# Shaping a minibinder against RteC

A tryptophan sits among the helices of the binding site on RteC, a protein from Sphingobacterium. Leucines, isoleucines and tyrosines supply much of the remaining surface, alongside several charged residues. Our binder is a 66-residue miniprotein with two helices.

The target, possibly one domain of the protein: MNGILALQLSFDLMIYDVHKVDYDPIKEIEAFWNHYVLDTISAHILQLLSTYLNGGLGENRLLKDEEMQEFATALYRVLIAYCIANHRNIDLRKMQLSAQAEERIGKELELSRKVAEFFGRLSK

The starting binder: SAKESLEKIKDLLEALKNMFMDILEYLKDRLAKTPEQKAEIEEKEKEIKSFFDEAIKEVEDKIKKA

Folding the sequences together gives this model.
Amino acid sequence: MNGILALQLSFDLMIYDVHKVDYDPIKEIEAFWNHYVLDTISAHILQLLSTYLNGGLGENRLLKDEEMQEFATALYRVLIAYCIANHRNIDLRKMQLSAQAEERIGKELELSRKVAEFFGRLSK
Amino acid sequence: SAKESLEKIKDLLEALKNMFMDILEYLKDRLAKTPEQKAEIEEKEKEIKSFFDEAIKEVEDKIKKA
């Protein structure tokens, strides 16, 4: 439960931020995707979900890791931004990721395809 | 209660699924220049949708048992 309480506290603090006049959910979403690599996000989410679903709160070791705490905080921040953008009917297709982030994500997708081709794992 | 906590987990999984689907649609619209790149993004969409749908079903099954 300690990890969930830390996330709730972070959520409460971020709710205060959404009332600021300069809050921009598009910029929050851009910041998240500009910072995190797609495969890293998937791995971190899998680790959080596996801990939560299988071991429950008794295995709080991942939530004590500073990197995982920073990711969980960043995840809550971006989810709030998605909720706000949806509530305000903001067109998320207008976001503009950095050139570095677009290149990085494009390489991740290309590598996934090349790995599949390399192994030739077509079950036929 | 356990049921209430599981319902919140389900809501979180649905929000995460939508977040990933949105970024992949963005990538498809903005970065996929070839049919191969578009197909790669569509395959990733299927992977992520299947992962989250399976996780959501597992949580739903636990809700019914709680």

Initially, binder helix 1 lays M19, F20 and I23 against that tryptophan, target W33, while helix 2 meets target L109. All structures here are computed, and every statement about binding is a prediction from a modeled interface rather than a measurement. Each design is built from and compared with the baseline, the best design so far.

## Design 1: R30W

If we introduce R30W, we see looser predicted binding. R30, on binder helix 1, has no stable target contact, and with tryptophan the binder cannot be placed reliably. The large ring may be hard to accommodate, though no contact confirms this. The baseline stands.

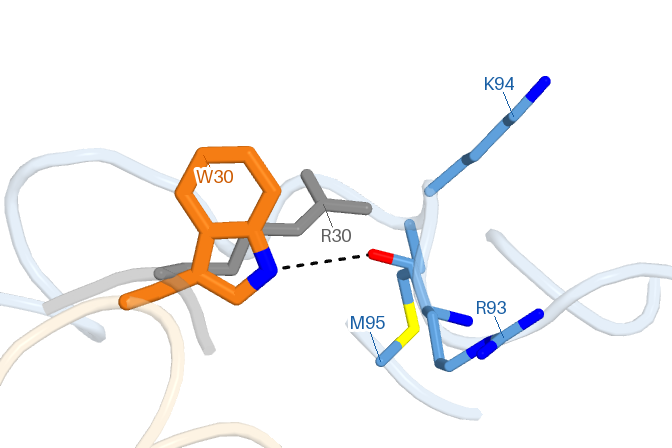
R30W near target R93, K94 and M95, with the old side chain gray, the new one orange and target residues blue. The close-ups each come from a single predicted structure, whose polar contacts are dashed; the description keeps to bonds found in a majority of the models.

## Design 2: L27F

Next we look at L27F, and the prediction is enhanced binding. On helix 1, leucine touches target I105 and L109, whereas phenylalanine touches I105 and W33. Pairing two aromatic rings plausibly fills this hydrophobic patch better. Elsewhere, binder K44 gains a salt bridge to target D39, and binder Y26 loses its hydrogen bond to target E102. L27F is carried forward.

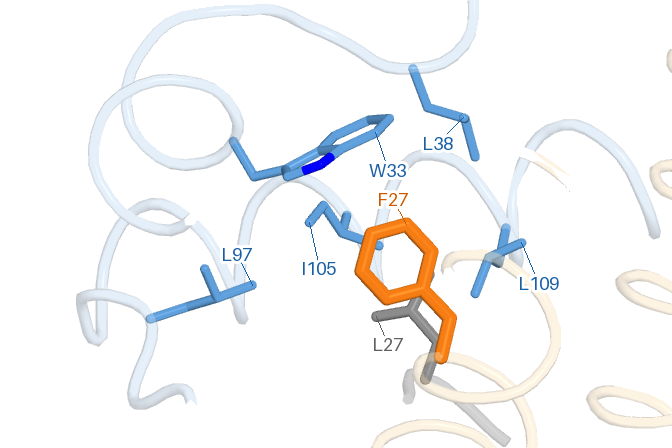
L27F with target W33, L38, L97, I105 and L109.

## Design 3: E58I

For the E58I variant, predicted affinity holds steady. The glutamate on helix 2 rests against target L53, while isoleucine finds no lasting partner. That contact apparently contributes little, and we keep E58.

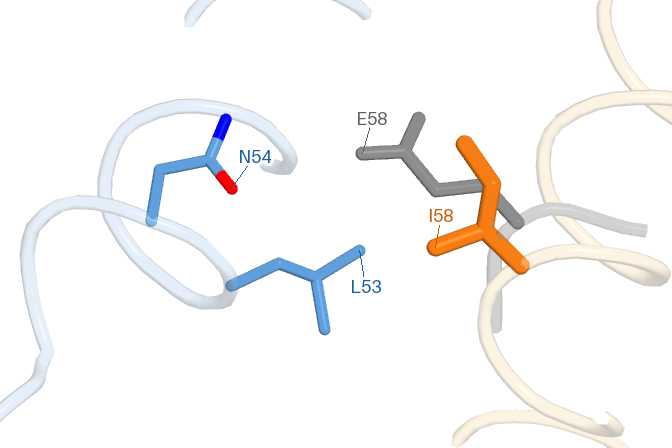
E58I beside target L53 and N54.

## Design 4: A15G

The A15G variant is expected to bind about equally well. Removing this helix 1 methyl group turns packing against target L79 into a light brush with L79 and Y82. The methyl seems dispensable, but with nothing gained, alanine stays.

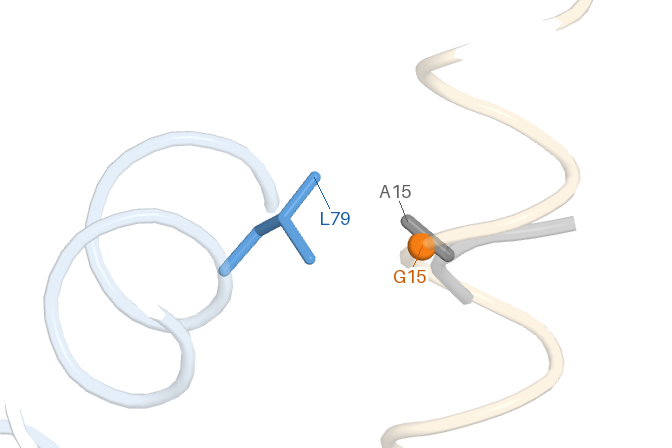
A15G next to target L79.

## Design 5: L31E

After L31E, the binder is predicted to bind more loosely. The helix 1 leucine lies against target E102 and I105, and the mutant has no trustworthy placement. Glutamate would trade a nonpolar contact for a negative charge near E102, a likely source of repulsion. L31 is retained.

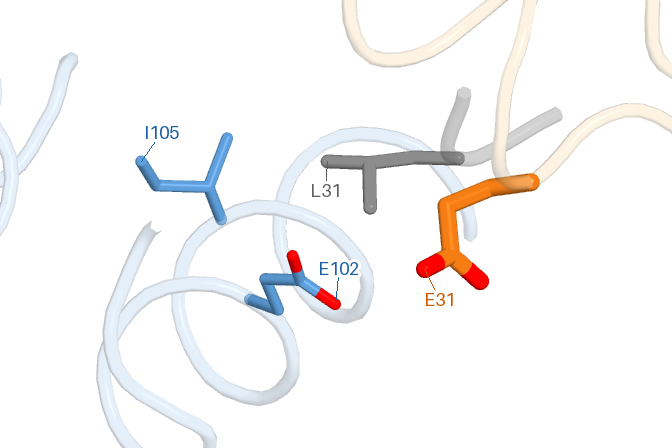
L31E with target E102 and I105.

## Design 6: Y26V

Examining Y26V, we find a gain in modeled binding over the baseline. The helix 1 tyrosine contacts target R93 and M95 and hydrogen-bonds to the M95 backbone. Valine gives up the bond, keeps both neighbors and adds target L92. A compact side chain may fit this edge of the site well enough to outweigh the loss. Y26V joins the baseline.

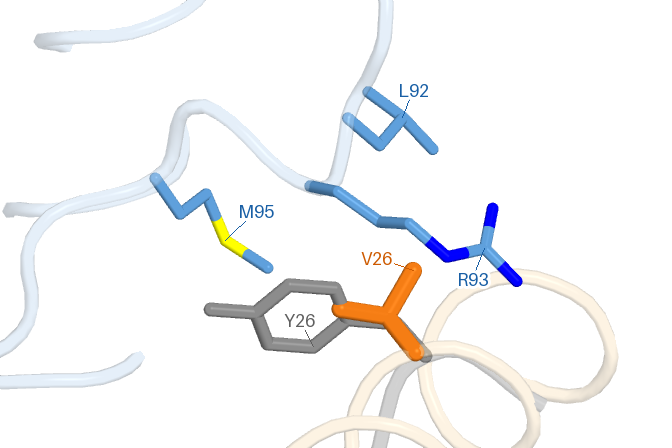
Y26V beside target L92, R93 and M95.

## Design 7: D22Y

Introducing D22Y gives far looser predicted binding. The helix 1 aspartate both touches and hydrogen-bonds to target Y82. Tyrosine touches Y82 and L92 without that bond, and binder V26 loses contact with target M95. The missing bond, the added bulk or both could be responsible. We keep D22.

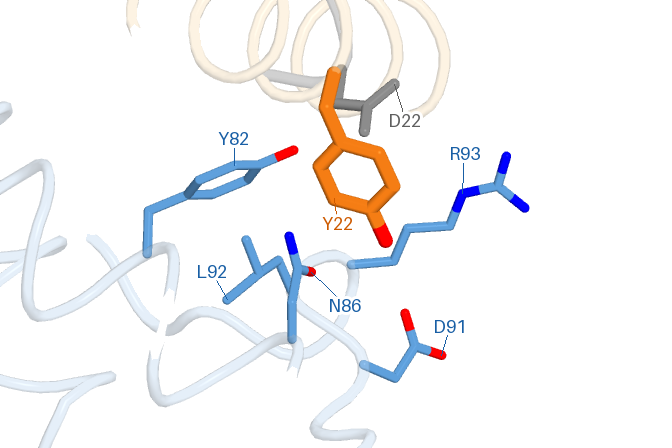
D22Y among target Y82, N86, D91, L92 and R93.

## Design 8: R30I

For R30I, the predicted call is enhanced binding. In the current baseline, binder R30 hydrogen-bonds to the backbone of target R93 and M95 and forms a salt bridge with E102. Isoleucine simply leans on R93. Meanwhile, binder L31 reaches target L97, and binder E40 pairs with target R113. Exposed polar bonds compete with water, so arginine's may be worth less than they appear. R30I is carried forward.

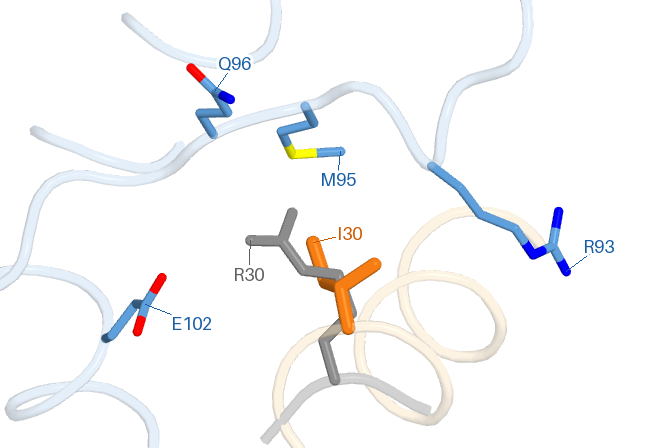
R30I with target R93, M95, Q96 and E102.

## Design 9: E45I

For the E45I variant, computed affinity declines. Neither side chain at this helix 2 position holds a target contact, so the contacts do not explain the loss. The binder keeps E45.

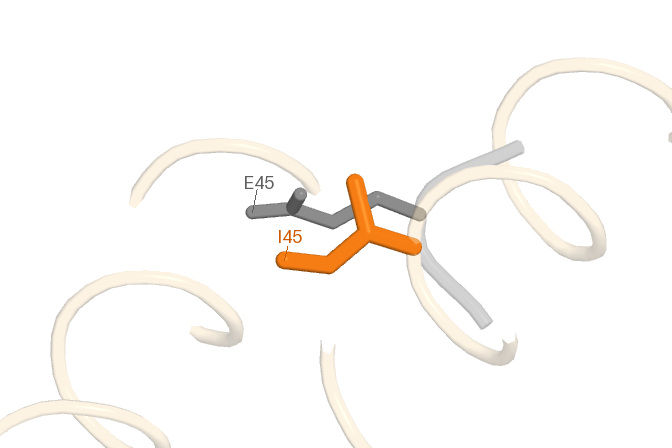
E45I, with no target residue near enough to draw.

## Design 10: L12V+M19L+E40Y

The L12V+M19L+E40Y variant is expected to bind far worse. In the baseline, binder L12 grazes target L79, binder M19 nestles against target V78, L79 and Y82, and binder E40 touches target L109 and forms a salt bridge with R113. The mutant yields no dependable complex. Losing methionine's flexible reach or crowding helix 2 with tyrosine could matter, but we cannot separate the three mutations. None is kept.

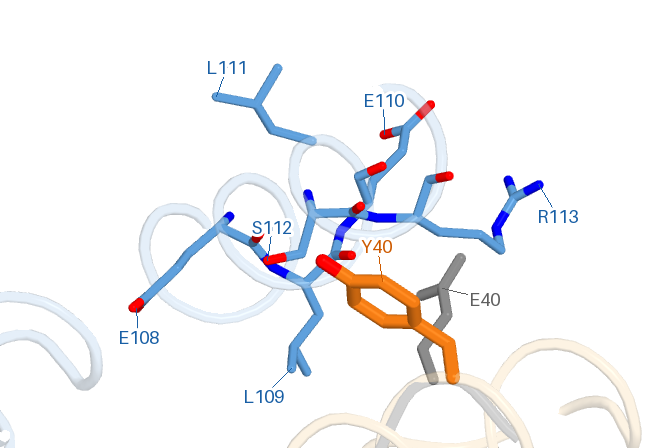
E40Y, overlaid on the earlier design's pose, near target L109, S112 and R113.

## Design 11: E43Q

After E43Q, the binder is predicted to bind as before. Neither glutamate nor its neutral counterpart engages the target consistently from this spot on helix 2, so the charge seems unimportant here. The baseline is unchanged.

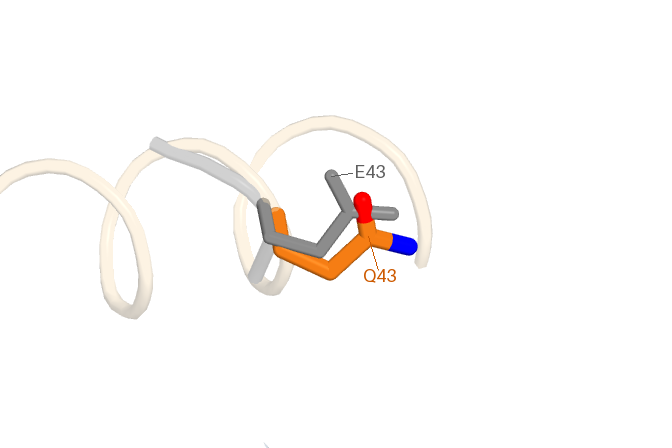
E43Q, with no target residue within drawing range.

## Design 12: I48V

Examining I48V, we find parity with the baseline in modeled binding. This helix 2 position has no persistent target contact before or after. Binder L13 and L31 lose their respective contacts with target L49 and L97, apparently at little cost. I48 stays.

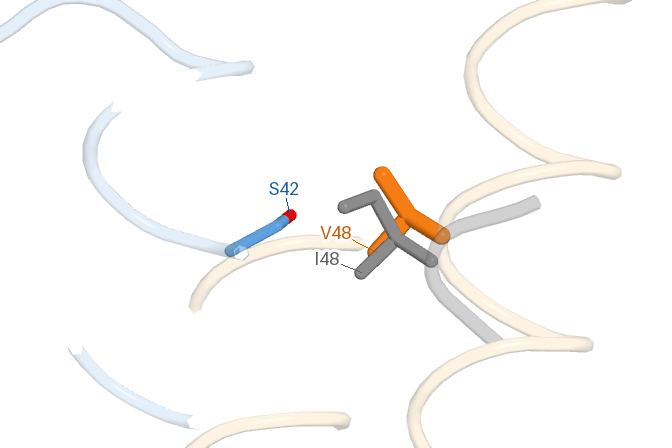
I48V near target S42.

## Design 13: I30R+E40A+K44M

If we introduce I30R+E40A+K44M, predicted binding is much looser. Binder R30 recovers its bonds to target E102 and the M95 backbone. On helix 2, however, A40 and M44 cannot form the salt bridges to target R113 and D39. The binder also shifts, and its D22 loses the hydrogen bond to target Y82. Removing both bridges may unsettle the pose, although no single mutation can be blamed. The baseline stands.

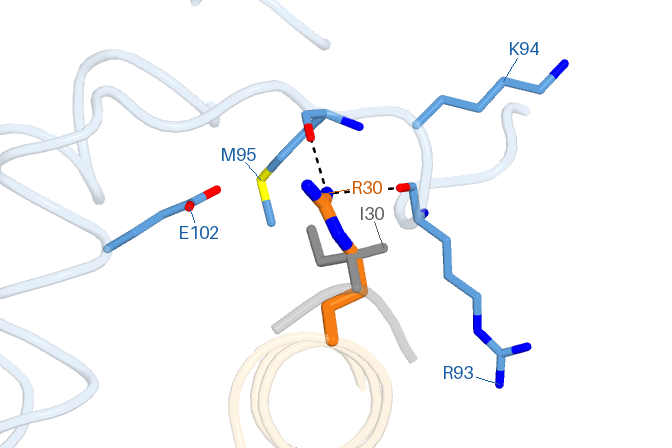
I30R with target R93, K94, M95 and E102.

## Design 14: S5E+E40G+I41L

Turning to S5E+E40G+I41L, the prediction is enhanced binding. Binder position 5, on helix 1, still only skims target Y52, and binder L41 meets target L109 as isoleucine does. G40 gives up the salt bridge to target R113, while binder E36 and Q37 now reach target E110, Q37 through a hydrogen bond. Helix 2 may be settling more favorably, but the credit belongs to the set. All three enter the baseline.

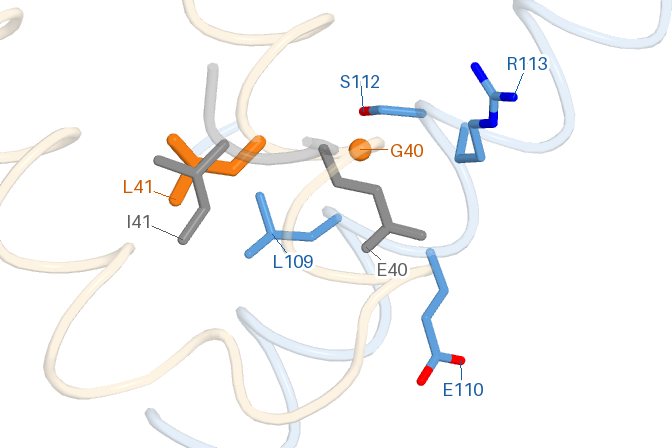
E40G+I41L beside target L109, E110, S112 and R113.

## Design 15: L12G+G40Y+E43K

For the L12G+G40Y+E43K variant, computed affinity declines sharply. In the baseline, binder L12 and E43 now contact target Y76 and A116 respectively, and G40 lightly touches target L109, S112 and R113. The mutant's placement is too uncertain to read contacts from. Glycine could weaken helix 1, and tyrosine at 40 again accompanies a large loss, though never alone. We discard all three.

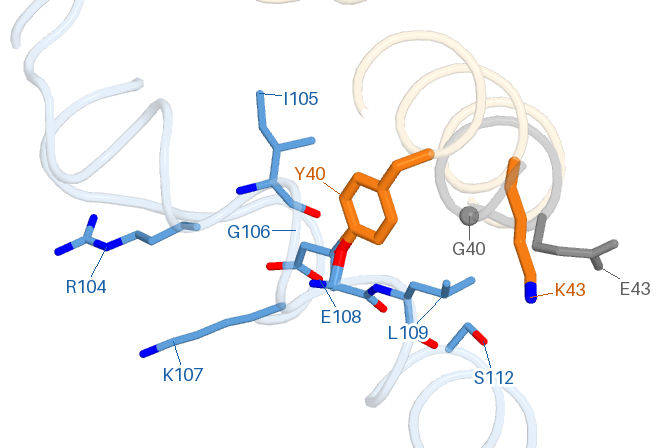
G40Y+E43K near target I105, E108, L109 and S112.

## Design 16: V26W+D29M+K44Y

The V26W+D29M+K44Y variant is expected to bind much worse. Binder W26 keeps valine's neighbors, target L92 and R93, but M29 loses aspartate's packing and salt bridge with R93. Binder Y44 exchanges the bridge to target D39 for a hydrogen bond to the L38 backbone. Binder I30 and L31 also lose hold of target M95 and L97. Lost charge pairs and extra bulk are both plausible causes. None of these mutations is kept.

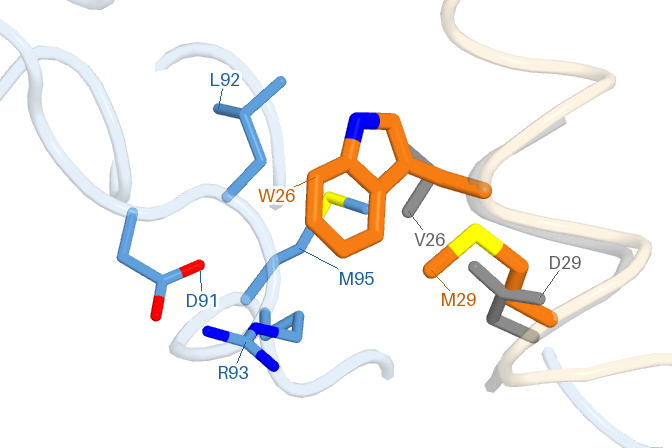
V26W+D29M with target D91, L92, R93 and M95.

## Design 17: F27L

After F27L, the binder is predicted to bind more loosely. Phenylalanine spans target W33, L97 and I105, while leucine reaches W33 and M95. Together with design 2, this suggests that the ring's value lies in touching W33 and I105 at once. F27 stays.

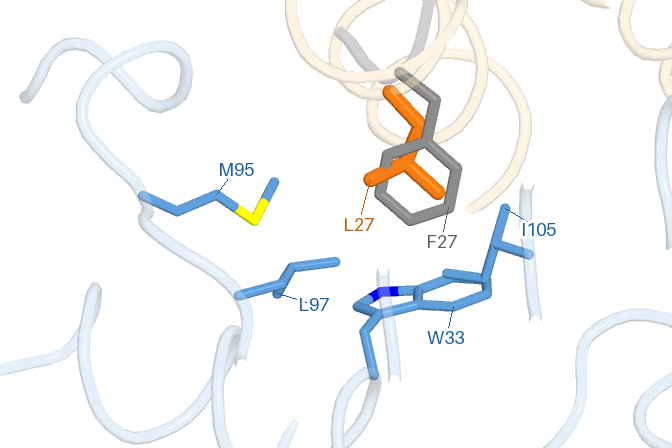
F27L among target W33, M95, L97 and I105.

## What RteC wants from a binder

The best design is design 14, which carries S5E+Y26V+L27F+R30I+E40G+I41L. Its interface is modeled with confidence, and its predicted binding is far better than the starting binder's.

Its sequence: SAKEELEKIKDLLEALKNMFMDILEVFKDILAKTPEQKAGLEEKEKEIKSFFDEAIKEVEDKIKKA

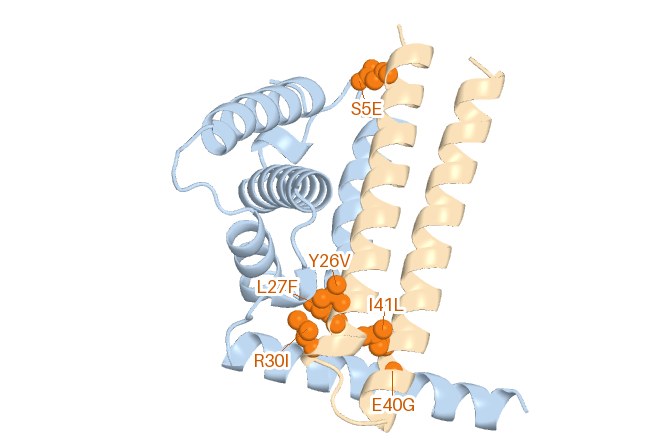
The final complex, with the target pale blue, the binder pale orange and side chains that differ from the start as orange spheres.

The predictions favor a hydrophobic face on binder helix 1. L16, M19, F20 and I23 cover the target surface around W33, L75 and L79, although none is tested alone. Single mutations support phenylalanine at 27, compact nonpolar side chains at 26 and 30, and leucine at 31, all near the target's M95 and L97 loop or neighboring helices. On binder helix 2, L41 meets target L109, and F51 and F52 meet target I45.

Among polar contacts, the predictions favor aspartate at binder 22, bonded to target Y82. The salt bridges from binder D29 to target R93 and from binder K44 to target D39 look worth keeping, and glycine appears to suit position 40, but that evidence comes from combined mutations.

The models argue against large aromatics at binder 22 and 30, and more tentatively at 26 and 40. They also disfavor glutamate at 31 and, for no evident interface reason, isoleucine at binder 45.